# A minibinder on the strand edge of a bacterial thioesterase

The binder covers an exposed strand of a bacterial thioesterase superfamily protein, with an aromatic patch on one side and an acidic helix on the other. All structures and binding outcomes here are computed predictions, not assay results.

Target sequence: MKNHITFVKVRYSETDQMGFVHHSNYAQYLEIARLEWLEQLGISYKWMEENGVMLPVYNLNTTFKKSALFDDCLKIETSLRNIPTVRIMFDYKVYNQNEELLTVASTELIFMNTKTGRPMRCPKYILEKL

Starting binder, 76 residues: GLTVKEVKQKLTSFMREFLMEYAIDELVVARYKLEVDKNGKIIGIEGRARAKNKKLIKKFKKEFSKVAKKVKKEYN

Here is the predicted structure of the unmutated complex.
Amino acid sequence: MKNHITFVKVRYSETDQMGFVHHSNYAQYLEIARLEWLEQLGISYKWMEENGVMLPVYNLNTTFKKSALFDDCLKIETSLRNIPTVRIMFDYKVYNQNEELLTVASTELIFMNTKTGRPMRCPKYILEKL
Amino acid sequence: GLTVKEVKQKLTSFMREFLMEYAIDELVVARYKLEVDKNGKIIGIEGRARAKNKKLIKKFKKEFSKVAKKVKKEYN
């Protein structure tokens, strides 16, 4: 599946007094990465929501190998695990500026029709870009 | 010419240097994309940055364009 690279720099507010990134901030880093993954396909998540499709997280799995620090430049490799159906699954690897592997993660998201509140299949406008 | 791996390394280095120099305690998201043909040859290089600071985005576009042009030429 397509592998995509996103860069994000750690901000002060994301770290504790010792300069370590609190693990809860990884949900935001992963979200940034998968939204950029959609953007590189030409698909805006904001546009998707305006057109009746949202993509809530069903499952988030993270394995922390080494702490991220304030001012680290994170390189996030995002890959699509399979062709989406009702669910879309991403795998992530997060590296610091020294190419050290900090975190391995996965997310499972469900396509939801915002008007009905029910699960739906991956839109064709996404599938045709894969 | 450069290999695909060397192209990726040069683009990654640019992204890191740019963010380290210009992204000071603010949210800046950057990415690059390589367009390849069926034989694995690079046919396009795209880069994008997202930030609230519009001057930073303009600077990114200008500097990335120079690096991408240079790297593509060295690849060919």

The binder's first helix lies over target Phe7 and Cys73, and the following loop runs past target Lys9, Arg11 and Tyr12. Its first strand pairs with the backbone of target Phe7, and its first two strands reach the helix bearing target Glu36 and Glu39.

Each variant makes one or more swaps in the template, the best binder so far, and is compared with it. The template changes only when a variant improves on it.

## The binder's loop and first strand

Problem: What do T12D, V29T and R31L do together?

Solution: The variant is predicted to bind much more weakly. In the template, Thr12 touches target Phe7, Val29 rests against target Val8, Ile32 and Glu36, and Arg31 forms a salt bridge with that glutamate. The variant cannot be placed reliably, and no single swap can be blamed.

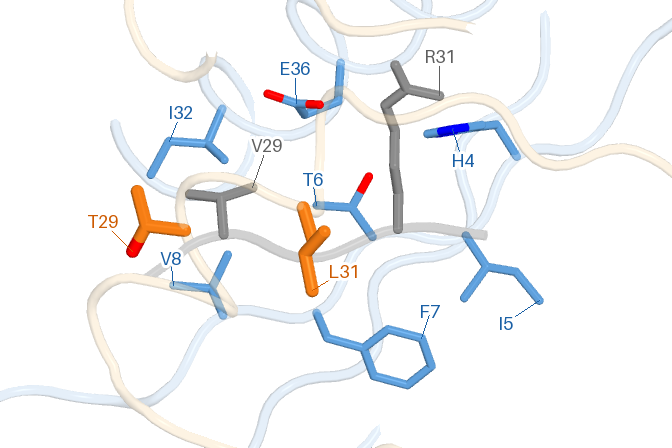
R31L and V29T overlaid on the template's pose near target Val8, Ile32 and Glu36, with old side chains gray, new ones orange and target residues blue. These views use one predicted model apiece and draw its polar contacts as dashes; the discussion ignores those that don't recur across predictions.

Problem: How does the conservative swap D25E fare?

Solution: It is expected to reduce affinity. Binder Asp25 hydrogen-bonds to the backbone of target Tyr12. Glutamate keeps the charge but may overshoot that partner, although its position is uncertain.

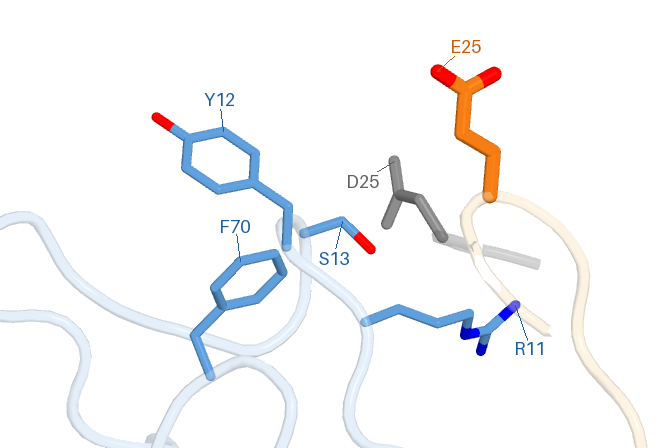
D25E beside target Arg11 and Tyr12.

Problem: What about a ring there, with D25Y?

Solution: Much weaker binding is predicted, with no dependable model of the complex. Tyrosine probably cannot reproduce the short carboxylate's bond to the target backbone.

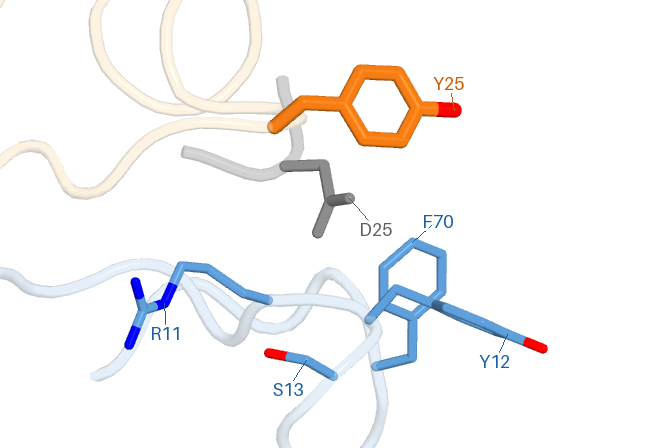
D25Y beside target Tyr12 and Phe70.

Problem: What follows from combining L27D, A30Y and R31K?

Solution: Expected affinity falls sharply. The swaps alter binder Leu27, which leans on target Arg11; Ala30, which pairs with the backbone of target Phe7; and Arg31, which bridges to target Glu36. Tyrosine might crowd the paired strands, but without a trustworthy structure the cause stays open.

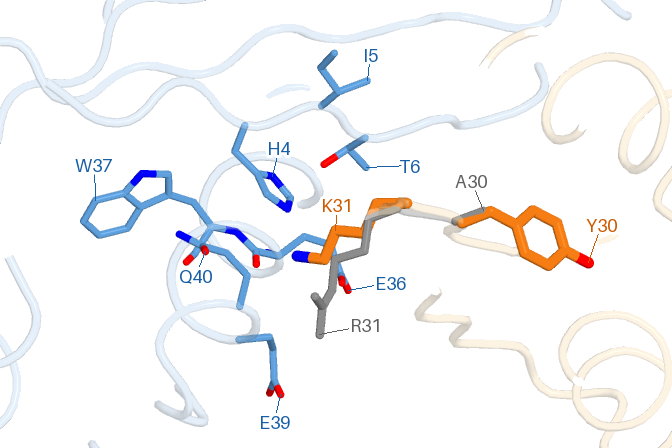
R31K and A30Y overlaid on the template's pose near target Thr6 and Glu36.

## Either side of the paired strands

Problem: How does L19F in the binder's helix affect binding?

Solution: This variant is predicted to bind more weakly. Leu19 nestles against target Phe7 and Cys73, whereas phenylalanine keeps only the backbone hydrogen bond to target Lys9. Shape seems to matter here as well as hydrophobicity.

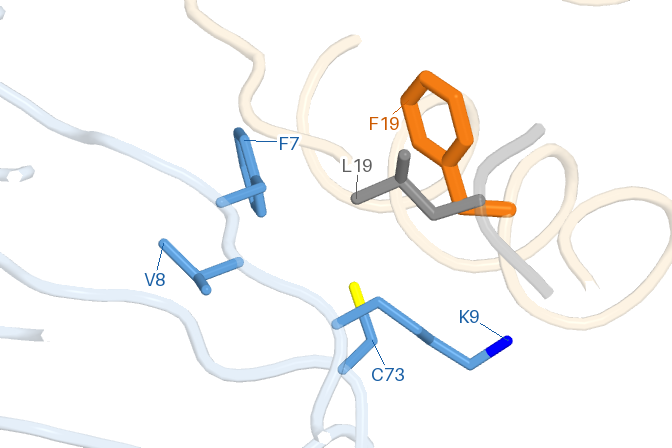
L19F near target Phe7, Lys9 and Cys73.

Problem: What happens with R16A, E26K and Y32R?

Solution: Together they are expected to reduce affinity greatly. Binder Arg16 and Tyr32 both cover target Phe7, while Glu26 only grazes target Arg11. Uncovering the ring or adding positive charge near that arginine could hurt, but the new contacts are unresolved.

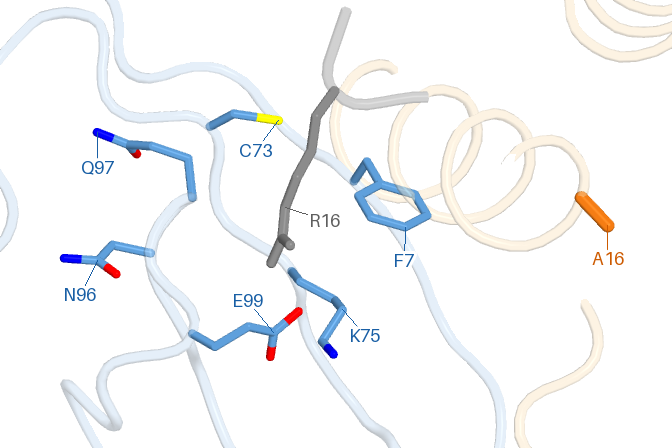
R16A overlaid on the template's pose near target Phe7, Lys75 and Glu99.

Problem: What does the charge reversal R31E do?

Solution: Predicted binding weakens. Binder Arg31 lies against target Glu36 and Glu39, so a glutamate would plausibly be repelled, though no reliable arrangement emerges to confirm it.

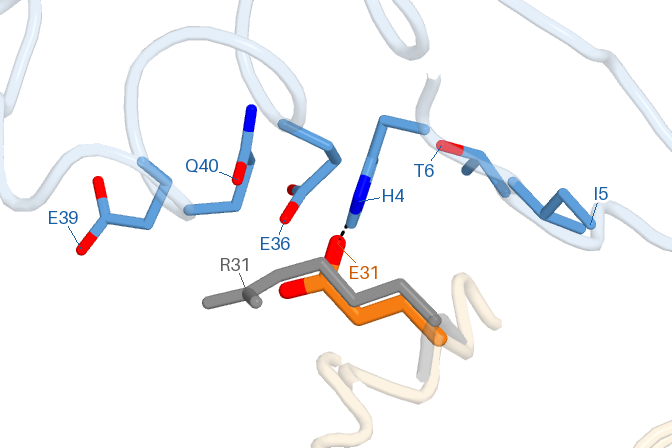
R31E near target Glu36, Glu39 and Gln40.

Problem: How does L19Y compare with the template?

Solution: It is predicted to bind far more weakly, and its placement is uncertain. As with phenylalanine, the ring probably fits poorly where leucine meets target Phe7 and Cys73, and burying a hydroxyl may add to the cost.

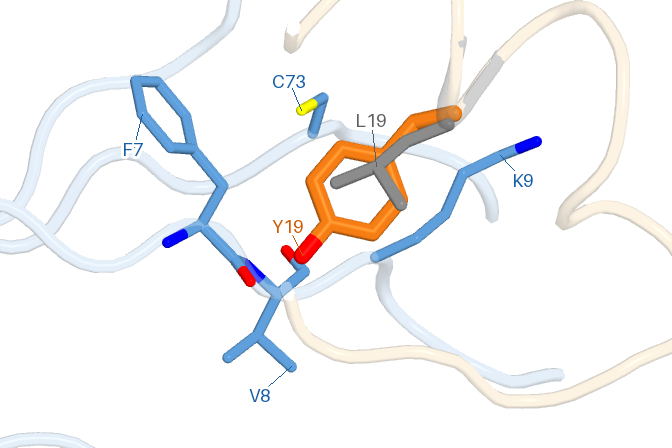
L19Y overlaid on the template's pose near target Phe7 and Cys73.

Problem: What is the effect of R16Q?

Solution: The swap is expected to enhance affinity greatly, and this variant becomes the template. Arg16 forms a salt bridge with target Glu99 but sits close to the target's positive Lys75. Glutamine still touches target Phe7 and Cys73 and hydrogen-bonds to Glu99, suggesting that relief from repulsion outweighs the lost bridge.

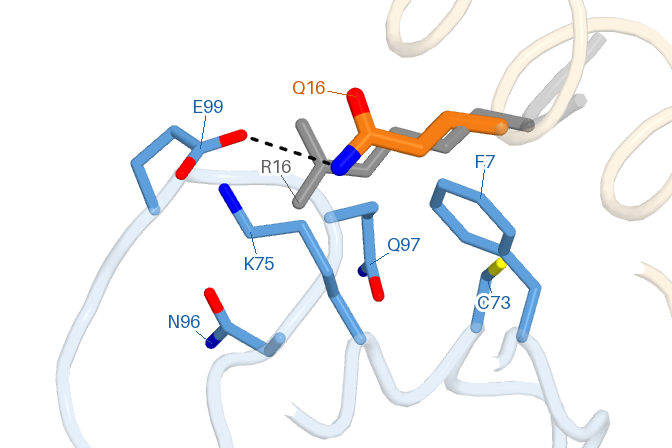
R16Q among target Phe7, Cys73, Lys75 and Glu99.

Problem: What comes of T12D, Q16F and R31S together?

Solution: The variant is predicted to bind more tightly, so all three are carried forward. Binder Asp12 stays on target Phe7 and gains a salt bridge to Lys75, despite nearby Glu99. Binder Phe16 gives up the bond to target Glu99 but spreads onto Lys75, Asn96 and Gln97. Binder Ser31 meets target Glu36 with a hydrogen bond in place of a salt bridge. Their contributions cannot be separated.

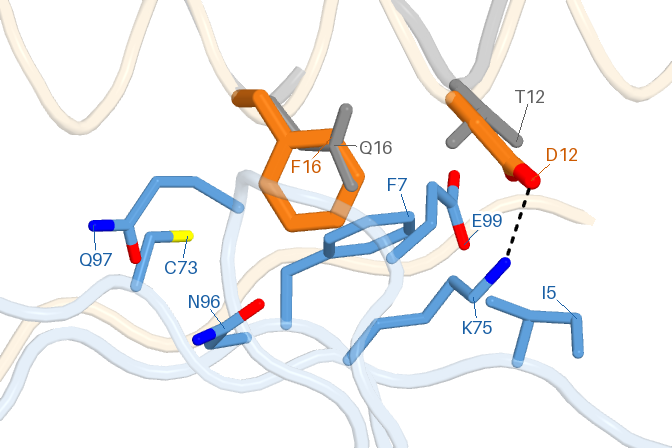
Q16F and T12D near target Phe7, Lys75 and Glu99.

Problem: Does F16I change anything?

Solution: Predicted affinity is about the same, and the template keeps Phe16. Isoleucine retains target Phe7, Cys73 and Gln97 while losing Lys75 and Asn96, so covering the hydrophobic patch may be enough.

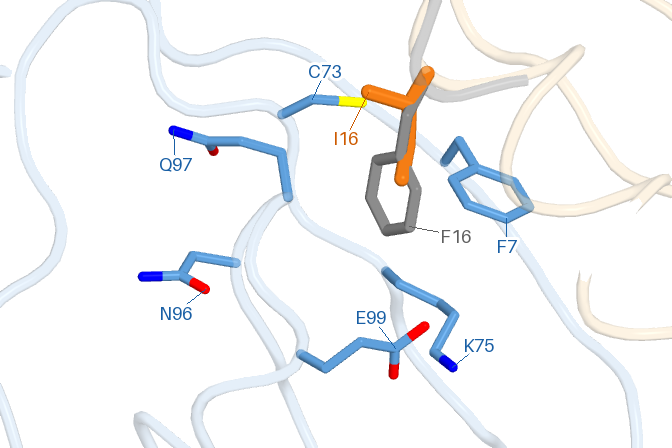
F16I near target Phe7, Cys73 and Gln97.

## Along the target's helix and neighboring loop

Problem: How do M20Y, V29M and R48V fare as a set?

Solution: They are expected to reduce affinity substantially. Binder residue 20 leaves target Lys9, Cys73 and Gln97 for Asp71. Binder Met29 additionally reaches target Thr6 and Val8, while binder Val48 loses arginine's bridge to target Glu36. Hydrogen bonds to target Lys9 and Tyr12 also disappear, and any of the swaps could contribute.

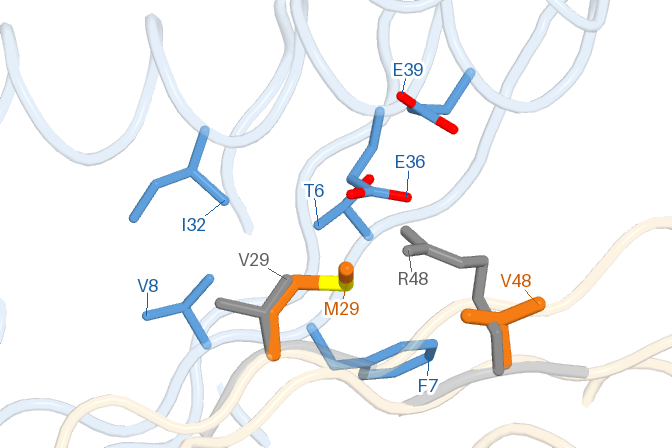
V29M and R48V near target Ile32, Glu36 and Glu39.

Problem: What does removing a methyl group with A23G do?

Solution: The binder is predicted to bind more weakly. Ala23 touches target Lys9 and bonds to it through the backbone, whereas glycine hardly reaches it. Binder Leu19 and Asp25 lose hydrogen bonds too, perhaps because the loop loosens.

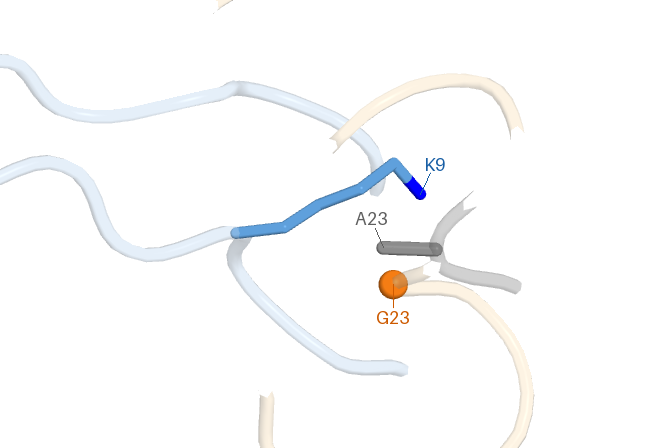
A23G beside target Lys9.

Problem: What is the result of V29F?

Solution: Modelled binding is much weaker. Phenylalanine keeps valine's contacts with target Ile32 and Glu36 and adds Val8, but binder Asp25 leaves target Tyr12 and binder Arg50 loses its bridge to target Glu36. The extra bulk may displace its surroundings.

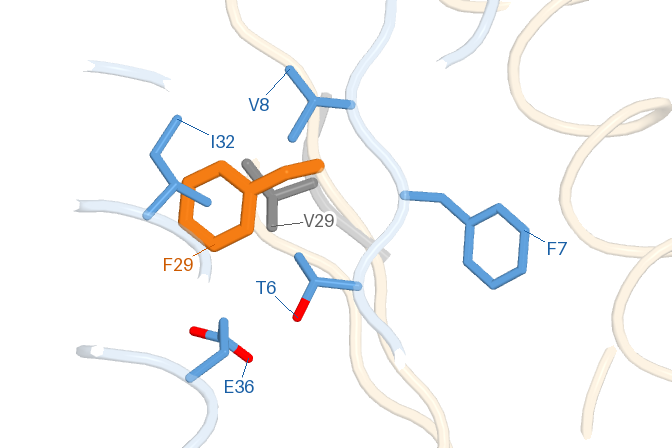
V29F near target Val8, Ile32 and Glu36.

Problem: How does L27E affect affinity?

Solution: A reduction is expected. Glutamate keeps leucine's contact with target Arg11 and adds a salt bridge, yet hydrogen bonds to target Lys9 and Tyr12 are lost. The new charge pair may not repay the cost of shedding water.

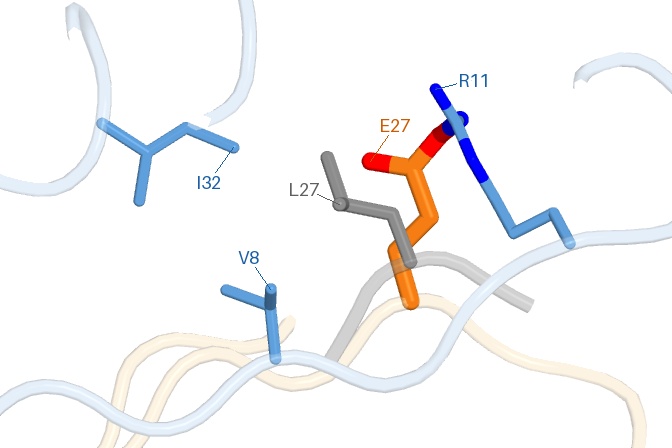
L27E near target Val8, Arg11 and Ile32.

Problem: What does V29R do beside the acidic helix?

Solution: Far weaker binding is predicted. Arginine touches target Ile32 but loses valine's contact with target Glu36 instead of bridging to it. A long, charged side chain apparently suits this site poorly.

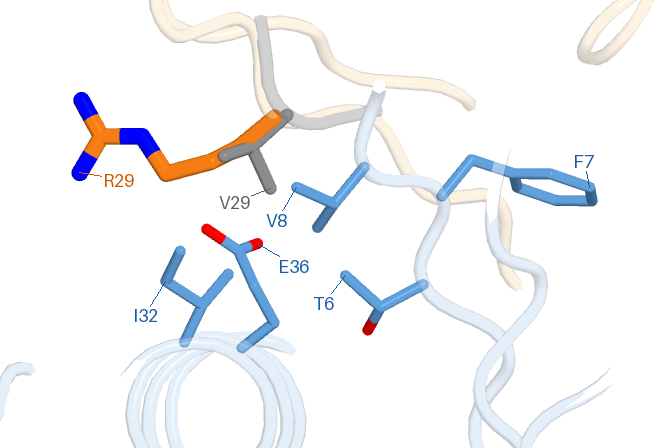
V29R near target Ile32 and Glu36.

## Toward the target's amino terminus

Problem: How does S31L fare?

Solution: It is expected to reduce affinity. Leucine still touches target His4 but cannot make serine's hydrogen bond to target Glu36, and binder Tyr32 loses contact with target Ile5. This position seems to prefer a hydrogen-bond donor.

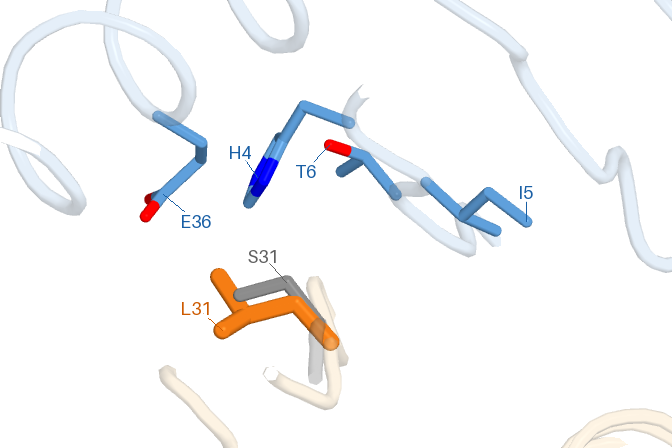
S31L near target His4 and Glu36.

Problem: What happens with K33I?

Solution: The variant is predicted to bind more tightly and becomes the template. Lys33 hydrogen-bonds to the backbone of target Gln40, whereas isoleucine lies against target Lys2, His4 and Gln40. Binder Ser31 also gains a hydrogen bond to target Gln40. This packing, with isoleucine's preference for strands, may outweigh the hydrogen bonds lost by binder Leu19 and Asp25.

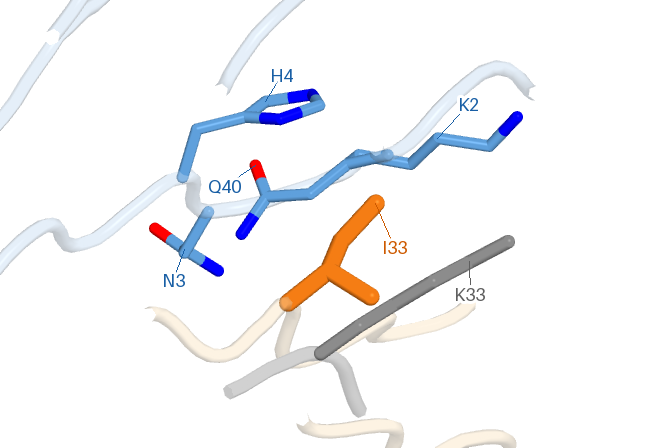
K33I near target Lys2, His4 and Gln40.

## The whole interface

The best design carries T12D, R16F, R31S and K33I relative to the start. It is predicted to bind much more tightly than the starting binder, and its interface is modelled with confidence.

Final binder: GLTVKEVKQKLDSFMFEFLMEYAIDELVVASYILEVDKNGKIIGIEGRARAKNKKLIKKFKKEFSKVAKKVKKEYN

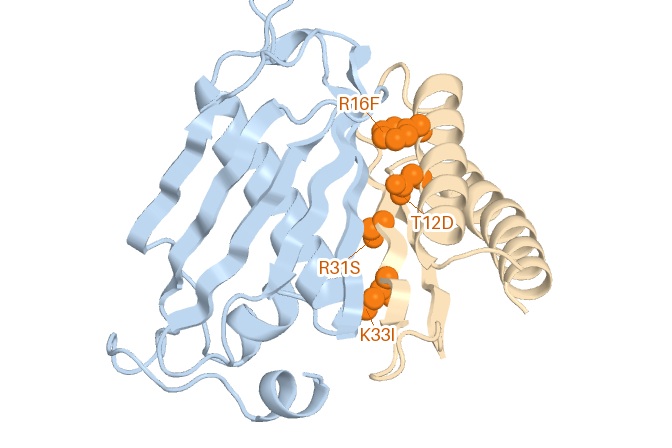
The final complex, with the target pale blue, the binder pale orange and side chains that differ from the start as orange spheres.

The predictions favor a binder strand whose backbone pairs with the target's, joining binder Ala30, Tyr32, Leu34 and Val36 to target Phe7, Ile5, Asn3 and Met1, respectively. On one side, binder Met15, Leu19 and Tyr32 cover target Phe7. They are joined by an uncharged residue at binder position 16, where phenylalanine and isoleucine do about equally well. Binder Asp12 complements target Lys75, though its benefit is never isolated.

On the other side, the favored binder has a compact valine at 29, a hydrogen-bond donor at 31 and isoleucine at 33, with Arg48 and Arg50 facing the acidic helix. Its loop keeps Ala23, Asp25 and Leu27.

The predictions disfavor arginine at binder position 16, aromatic rings at 19, glycine at 23, glutamate or tyrosine at 25, an acid at 27, bulky side chains at 29, and glutamate or leucine at 31. An added contact is worth judging alongside whatever the rest of the interface gives up.